# Shaping a nanobody against a nucleotidyltransferase domain

The target is a polymerase beta nucleotidyltransferase domain-containing protein from Sphingobacteriaceae: MTDYLKIVKEIILKRVPLRDYSVFLFGSRARATNHDKSDIDVGVWGNAPLSKFLKSDLQDELDESIVPYKIDVIDFYKASDEFKAQALQKIEIWSLSKDSKLNSEASPKL

The starting binder is a 125-residue nanobody: QVQLVESGGGSVQAGGSLRLSCAASGYVSDILVMGWFRQAPGKEREGVAALLIVFGVAYYADSVKGRFTVSLDNAKNTVYLQMNSLKPEDTALYYCAALNSNNVRPFAEGLYNYWGQGTQVTVSA

Backbone model:
């Protein structure tokens, strides 16, 4: 059986600058409430918006893959507090940025 | 590999405040979530608050929102639970717990790998 989440993870982790951005699965597949054809929801979160060009290139590679489901890549930088609170209730972390850990640990304004 | 030591429990009158501390030692770099759980007499243990360290995101049970605040002191590898406006219903044994799995569910106690021995909080009317 093809592990489509592994394919999606590999594509996203190759293109996203992982030093600056954390990457995680959320939505029905992270909650284990998904159906066979459920979307794959992936969050990306750093201290700045994800580059529009990088997001476009990423989406193109995902669309060209063998993954048969819609893949939603959501930039959490601009997401509402309500969306974040709901989405972050159940997640699977794929990669953690160094800057996110430092910001979380210290939560300081420089 | 990770040791958690709670402190700061005690007795207080309703309306009072306490601050619990949870000092983490050992291989703390893999910890993703620090959680606070409590167990009142005759009740199941329940999640109270949690901090997803990577994002600085705090989670709270509805019963404590607005009254409790979780925070982290990175330099001391210590998580705090500031408990204000305490009620008799808050009386419980409070546990600190740490999750080092990429599967994050802040109040799913079965996912937490490391646990402290607990500190008692008693709130009198």
């Amino acid at each position: 059986m093809t592990d489509y989440l592994k394919i999606v993870k590999e594509i996203i982790l190759k293109r996203v600058p992982l030093r600056d951005y954390s990457v995680f699965l959320f939505g029905s597949r992270a909650r284990a409430t998904n159906h066979d054809k459920s979307d794959i929801d992936v969050g990306v979160w750093g201290n700045a918006p994800l580059s529009k060009f990088l997001k476009s290139d990423l989406q193109d590679e995902l669309d060209e893959s063998i993954v048969p489901y819609k893949i939603d890549v959501i930039d959490f930088y601009k997401a509402s507090d309500e969306f974040k609170a709901q989405a972050l209730q159940k997640i699977e972390i794929w990669s953690l940025s160094k800057d996110s850990k430092l910001n979380s640990e210290a939560s300081p304004k420089l | 590999q990770v040791q958690l030591v709670e402190s700061g429990g005690g007795s207080v009158q309703a309306g009072g405040s306490l601050r619990l501390s949870c000092a983490a030692s050992g291989y703390v770099s893999d910890i993703l979530v620090m959680g606070w759980f409590r167990q009142a007499p005759g009740k199941e243990r329940e999640g109270v608050a949690a901090l997803l360290i990577v994002f600085g995101v705090a989670y709270y049970a509805d019963s404590v929102k607005g009254r409790f605040t979780v925070s982290l002191d990175n330099a001391k590898n210590t998580v705090y639970l500031q408990m204000n406006s305490l009620k008799p219903e808050d009386t419980a044994l409070y546990y600190c717990a740490a999750l080092n799995s990429n599967n994050v569910r802040p109040f799913a106690e079965g996912l937490y790998n490391y646990w402290g021995q607990g500190t008692q909080v008693t709130v009198s009317a």

The site centres on the target's hydrophobic F24, W45 and L88 and its strand from K90 to I93. The binder approaches with its variable loops, CDR1, CDR2 and CDR3. Numbering is sequential along each chain, with no antibody scheme. All structures and binding outcomes here are computed, not measured. Each trial edits the best design so far, called the parent.

## CDR3 along the target strand

Binder N102 lies against target I93, pairing backbones with it and making a further hydrogen bond to its main chain. How does N102V stack up against the parent in predicted binding?

Far behind it. No reliable pose emerges, so contacts cannot explain the loss. Valine branches close to the backbone, which may crowd this pairing.

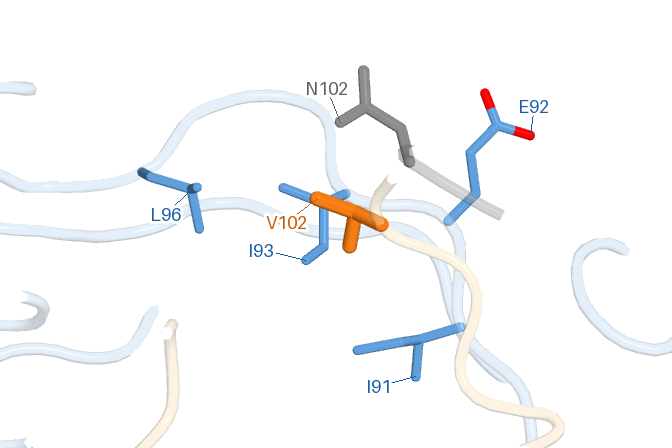
N102V laid onto the parent's pose near target I91, E92, I93 and L96, with the old side chain gray, the new one orange and target residues blue. These views use one predicted model apiece and draw its polar contacts as dashes; only those that persist from model to model count as bonds in the text.

Binder R105 rests on target K90 and hydrogen-bonds to the backbone of target A30. Is R105P predicted to make the binder less sticky?

Yes, much less sticky, and the binder cannot be placed with confidence. Proline restricts the backbone and lacks an amide hydrogen, so it may distort this part of CDR3.

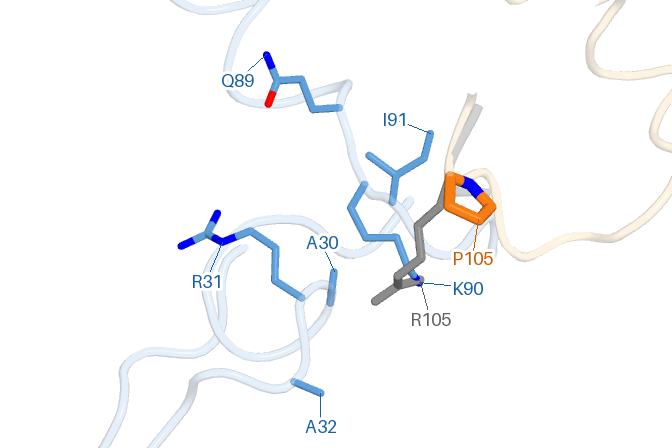
R105P near target A30, R31, Q89 and K90.

## CDR1 and the hydrophobic patch

In CDR1, binder S29 makes a backbone hydrogen bond to target K101. Is it true that S29Q is predicted to bind more poorly than the parent?

No, predicted binding is comparable, and the parent stays. The pose shifts and glutamine only grazes K101, so its extra reach seems to add little.

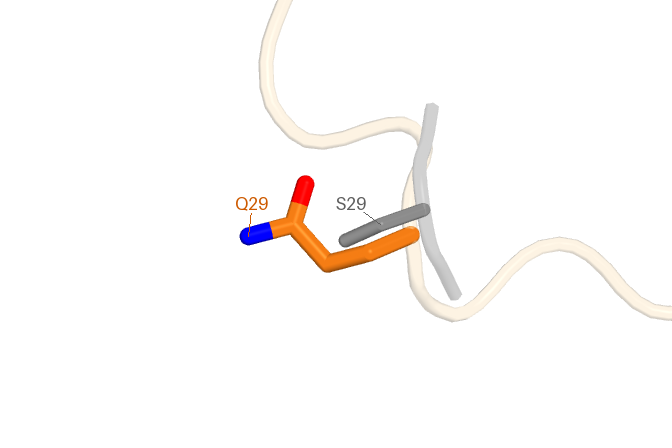
S29Q, with no target residue close enough to draw.

In CDR2, binder F55 nestles against target S22, F24, W45 and L88. How does F55I change predicted binding?

It erodes it. Isoleucine still meets F24 and W45 but loses S22 and L88. Though hydrophobic, it probably cannot cover the patch as the broad ring does.

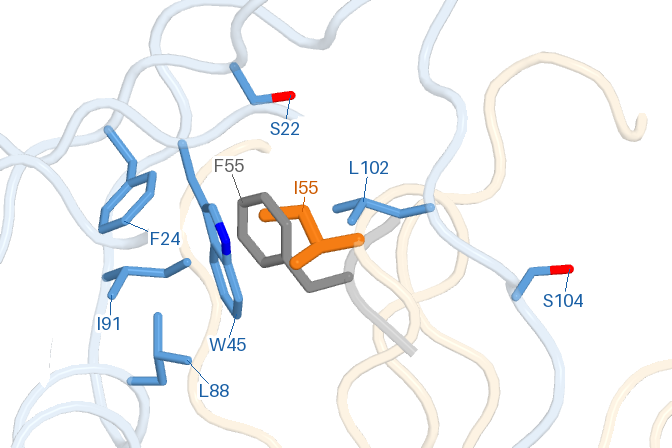
F55I among target S22, F24, W45 and L88.

Binder S29 still has its backbone bond to target K101. True or false: S29I weakens predicted binding?

False; the prediction barely shifts, and serine stays. Isoleucine leans on K101 in place of the hydrogen bond, while binder V28, L72 and N74 gain contact with target L102. The new packing may merely offset the lost bond.

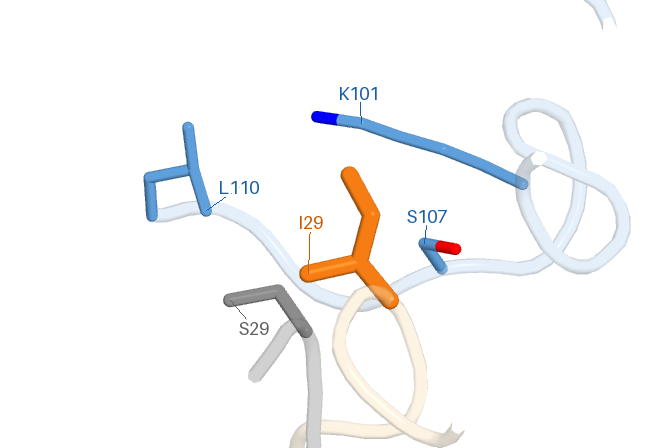
S29I near target K101, S107 and L110.

## Around target I93 and L96

Binder V54, in CDR2, sits against target L96. With V54D, is the binder expected to become less sticky?

Yes, far less, and no dependable pose is found. A likely reason is that aspartate's charge must shed water to lie against a nonpolar surface.

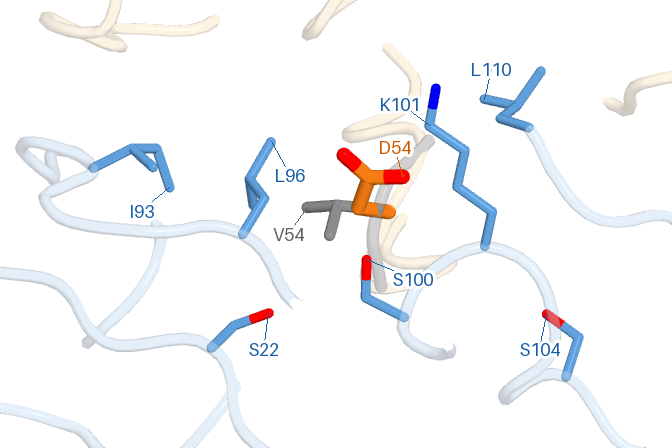
V54D near target I93, L96 and S100.

V54I adds a carbon to that same binder valine beside target L96. Would a colleague be right to expect poorer binding?

No, predicted binding is comparable, and the edit is dropped. Isoleucine reaches target I93 and S100 as well as L96, but the pose moves and binder N102 loses its additional hydrogen bond to I93. These changes may cancel.

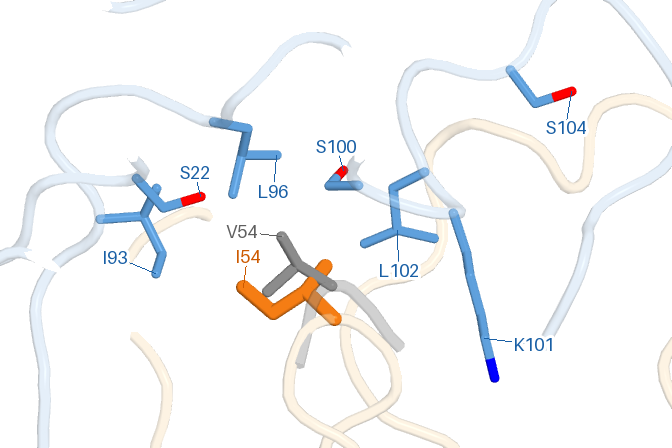
V54I beside target I93, L96 and S100.

N102Y puts an aromatic ring where the binder's asparagine touches and hydrogen-bonds to target I93. What does it do to predicted binding?

It leaves it about as is, so asparagine stays. In a shifted pose, tyrosine keeps the backbone pairing, loses the additional bond and lies against target I93 and L96. That bond thus looks replaceable, suggesting that valine's trouble here is its shape.

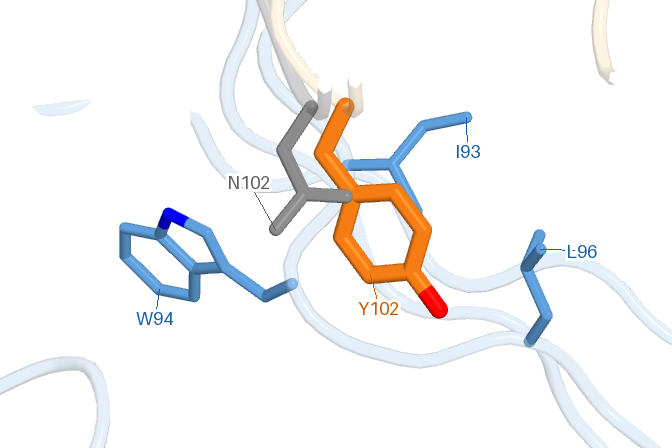
N102Y near target I93, W94 and L96.

V54P swaps the binder valine touching target L96 for proline. True or false: predicted binding weakens?

False, it strengthens, and this variant becomes the parent. Proline keeps the L96 contact, and neighbouring binder F55 now reaches L96 too. The nonpolar ring may hold CDR2 in a shape that presents F55 well.

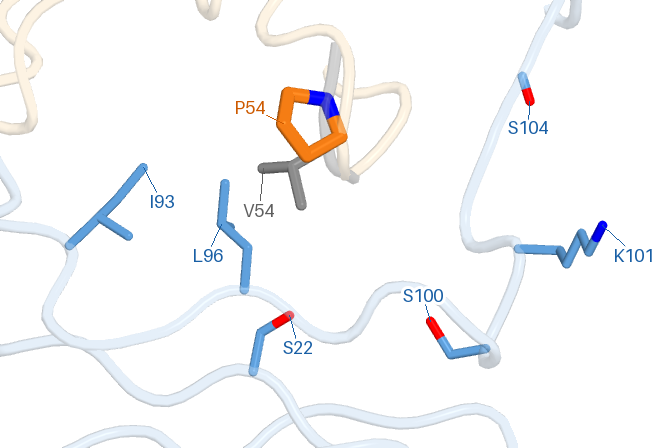
V54P near target S22, I93, L96 and S100.

## CDR3 beside target Q89 to I93

Binder V104 pairs backbones with target I91 and touches both I91 and I93. How does V104L compare with the parent in predicted binding?

Roughly level, so valine stays. Leucine keeps those contacts as the pose shifts. Binder F55 trades target S22 and L96 for L88 and I91, binder I53 gains target L102, and binder Y59 loses its hydrogen bond to the backbone of target L88. The larger side chain seems to rearrange the interface without improving it.

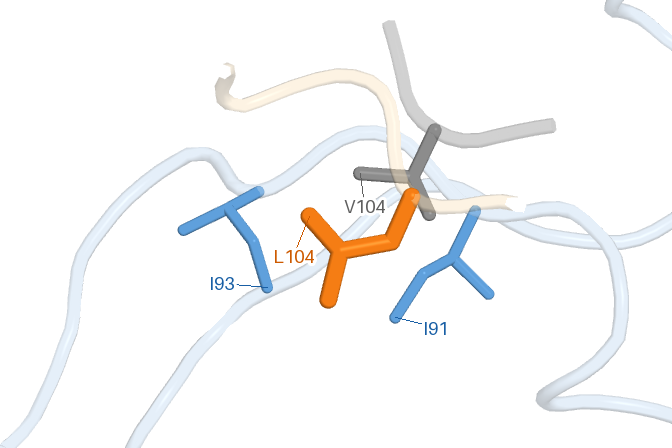
V104L beside target I91 and I93.

R105E reverses the charge of the binder arginine that touches target K90 and bonds to target A30. Is the binder predicted to become less sticky?

No, it becomes stickier in the prediction, and the edit is carried forward. The pose shifts and glutamate stays against K90, although the A30 bond goes and binder V104 leaves target I93. An acid probably suits the positive lysine better than arginine does. Losing the A30 bond is therefore unlikely to explain R105P by itself.

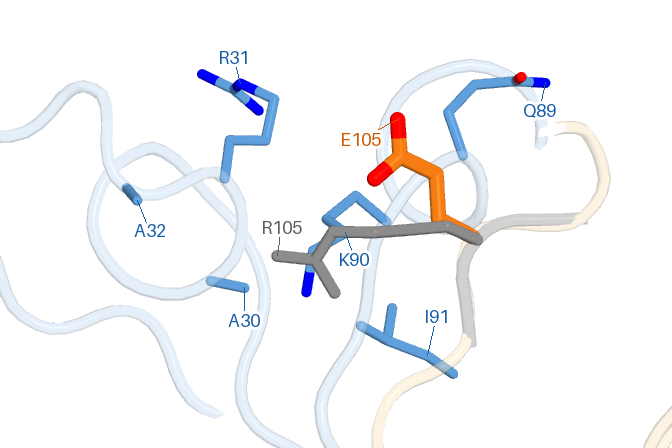
R105E near target A30, R31 and K90.

Binder P106, in CDR3, only brushes target Q89. Is it true that P106I is predicted to bind more poorly than the parent?

No, it is predicted to bind more strongly and becomes the parent. Isoleucine lies against Q89 and pairs backbones with it, probably through the amide hydrogen that proline lacks. Binder L52 gains target L88, while binder Y59 settles against target A85 and moves its hydrogen bond from L88's backbone to A85's.

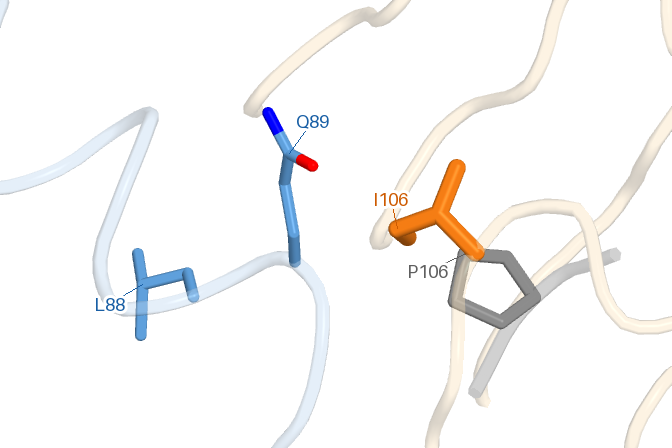
P106I beside target L88 and Q89.

## CDR1 and the target's tail

In this parent, binder S29 only skims target S104, S107 and K109. How does S29G change predicted binding?

It leaves it essentially unchanged, and serine stays. Glycine makes no lasting target contact, but there was apparently little to lose.

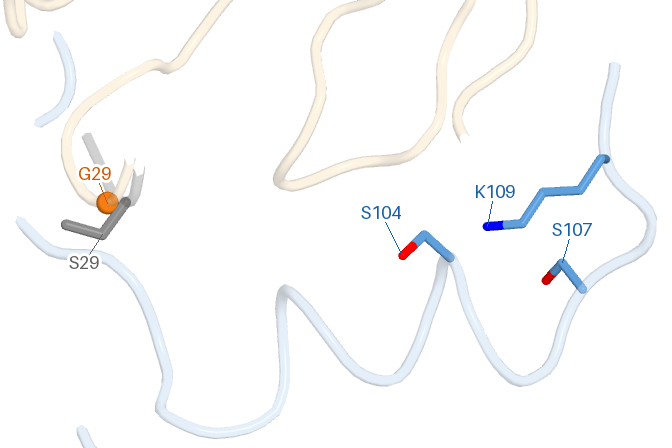
S29G near target S104, S107 and K109.

Binder V28 rests on target S107. True or false: V28T makes a weaker predicted binder?

False; the prediction hardly moves, and valine stays. Threonine, similar in shape but polar, holds no steady contact. As the pose shifts, binder V57 gains target L110 and binder P54 loses target S100. The S107 contact appears dispensable.

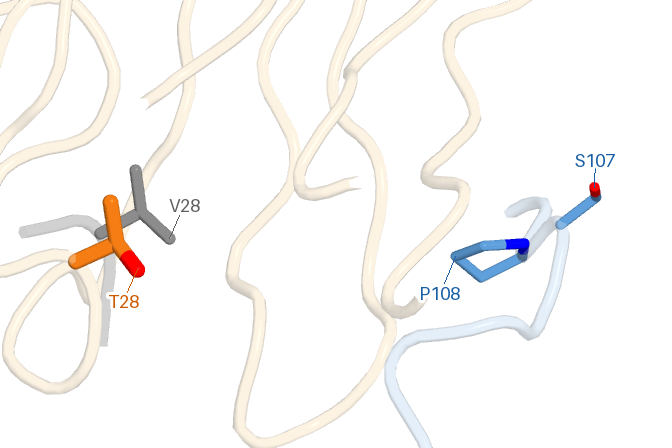
V28T beside target S107 and P108.

## The CDR2 contact surface

Binder F55 now spans target S22, F24, W45, L88 and L96. Where does F55R stand against the parent in predicted binding?

Far behind it, with no trustworthy pose. Arginine probably fares badly because it brings a charge into a largely hydrophobic patch and gives up the ring's fit.

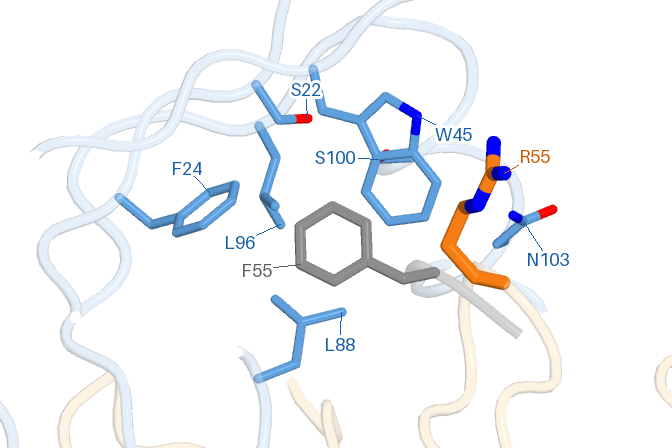
F55R laid onto the parent's pose among target S22, F24, W45, L88 and L96.

Binder I53 lies against target N103. Is I53P expected to make the binder less sticky?

Yes, less sticky, so isoleucine stays. The pose shifts, and proline loses N103 and scarcely reaches target S100. The constraint that seems helpful at binder position 54 may bend the loop unfavorably at 53.

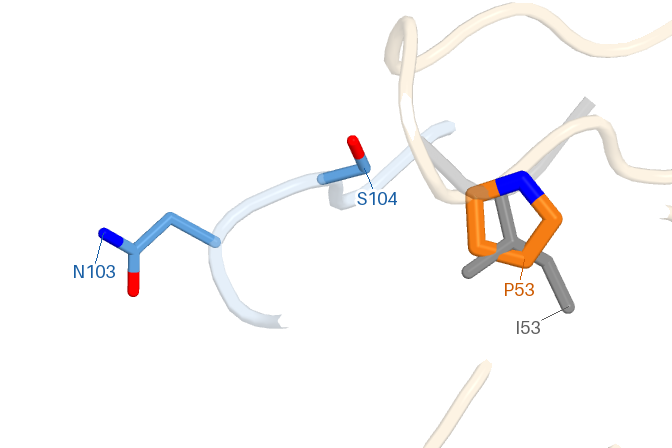
I53P near target N103 and S104.

## The whole interface

The best design carries V54P/R105E/P106I and is predicted to bind far better than the start, with a confidently modelled interface: QVQLVESGGGSVQAGGSLRLSCAASGYVSDILVMGWFRQAPGKEREGVAALLIPFGVAYYADSVKGRFTVSLDNAKNTVYLQMNSLKPEDTALYYCAALNSNNVEIFAEGLYNYWGQGTQVTVSA

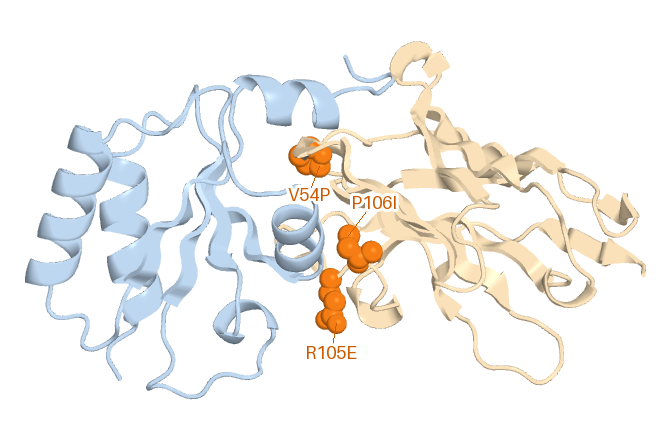
The final complex, with the target pale blue, the binder pale orange and the V54P/R105E/P106I side chains as orange spheres.

The predictions favor a binder anchored through CDR2 and CDR3. In CDR2, they favor phenylalanine at 55 over a smaller or charged side chain for the target's F24 and W45 patch. Position 54 calls for a nonpolar residue against target L96, with proline the best tried, and 53 does better with isoleucine than proline. Binder L52 and Y59 add contacts along the target helix, though neither is varied.

In CDR3, binder positions 102, 104 and 106 pair backbones with target I93, I91 and Q89. The predictions accept asparagine or tyrosine at 102 and valine or leucine at 104. They favor isoleucine at 106 and glutamate at 105, which forms a salt bridge with target K90 in the final model.

The CDR1 edits at 28 and 29 make little predicted difference. What the predictions advise avoiding in the binder is aspartate at 54, arginine or isoleucine at 55, valine at 102, and proline at 53, 105 or 106.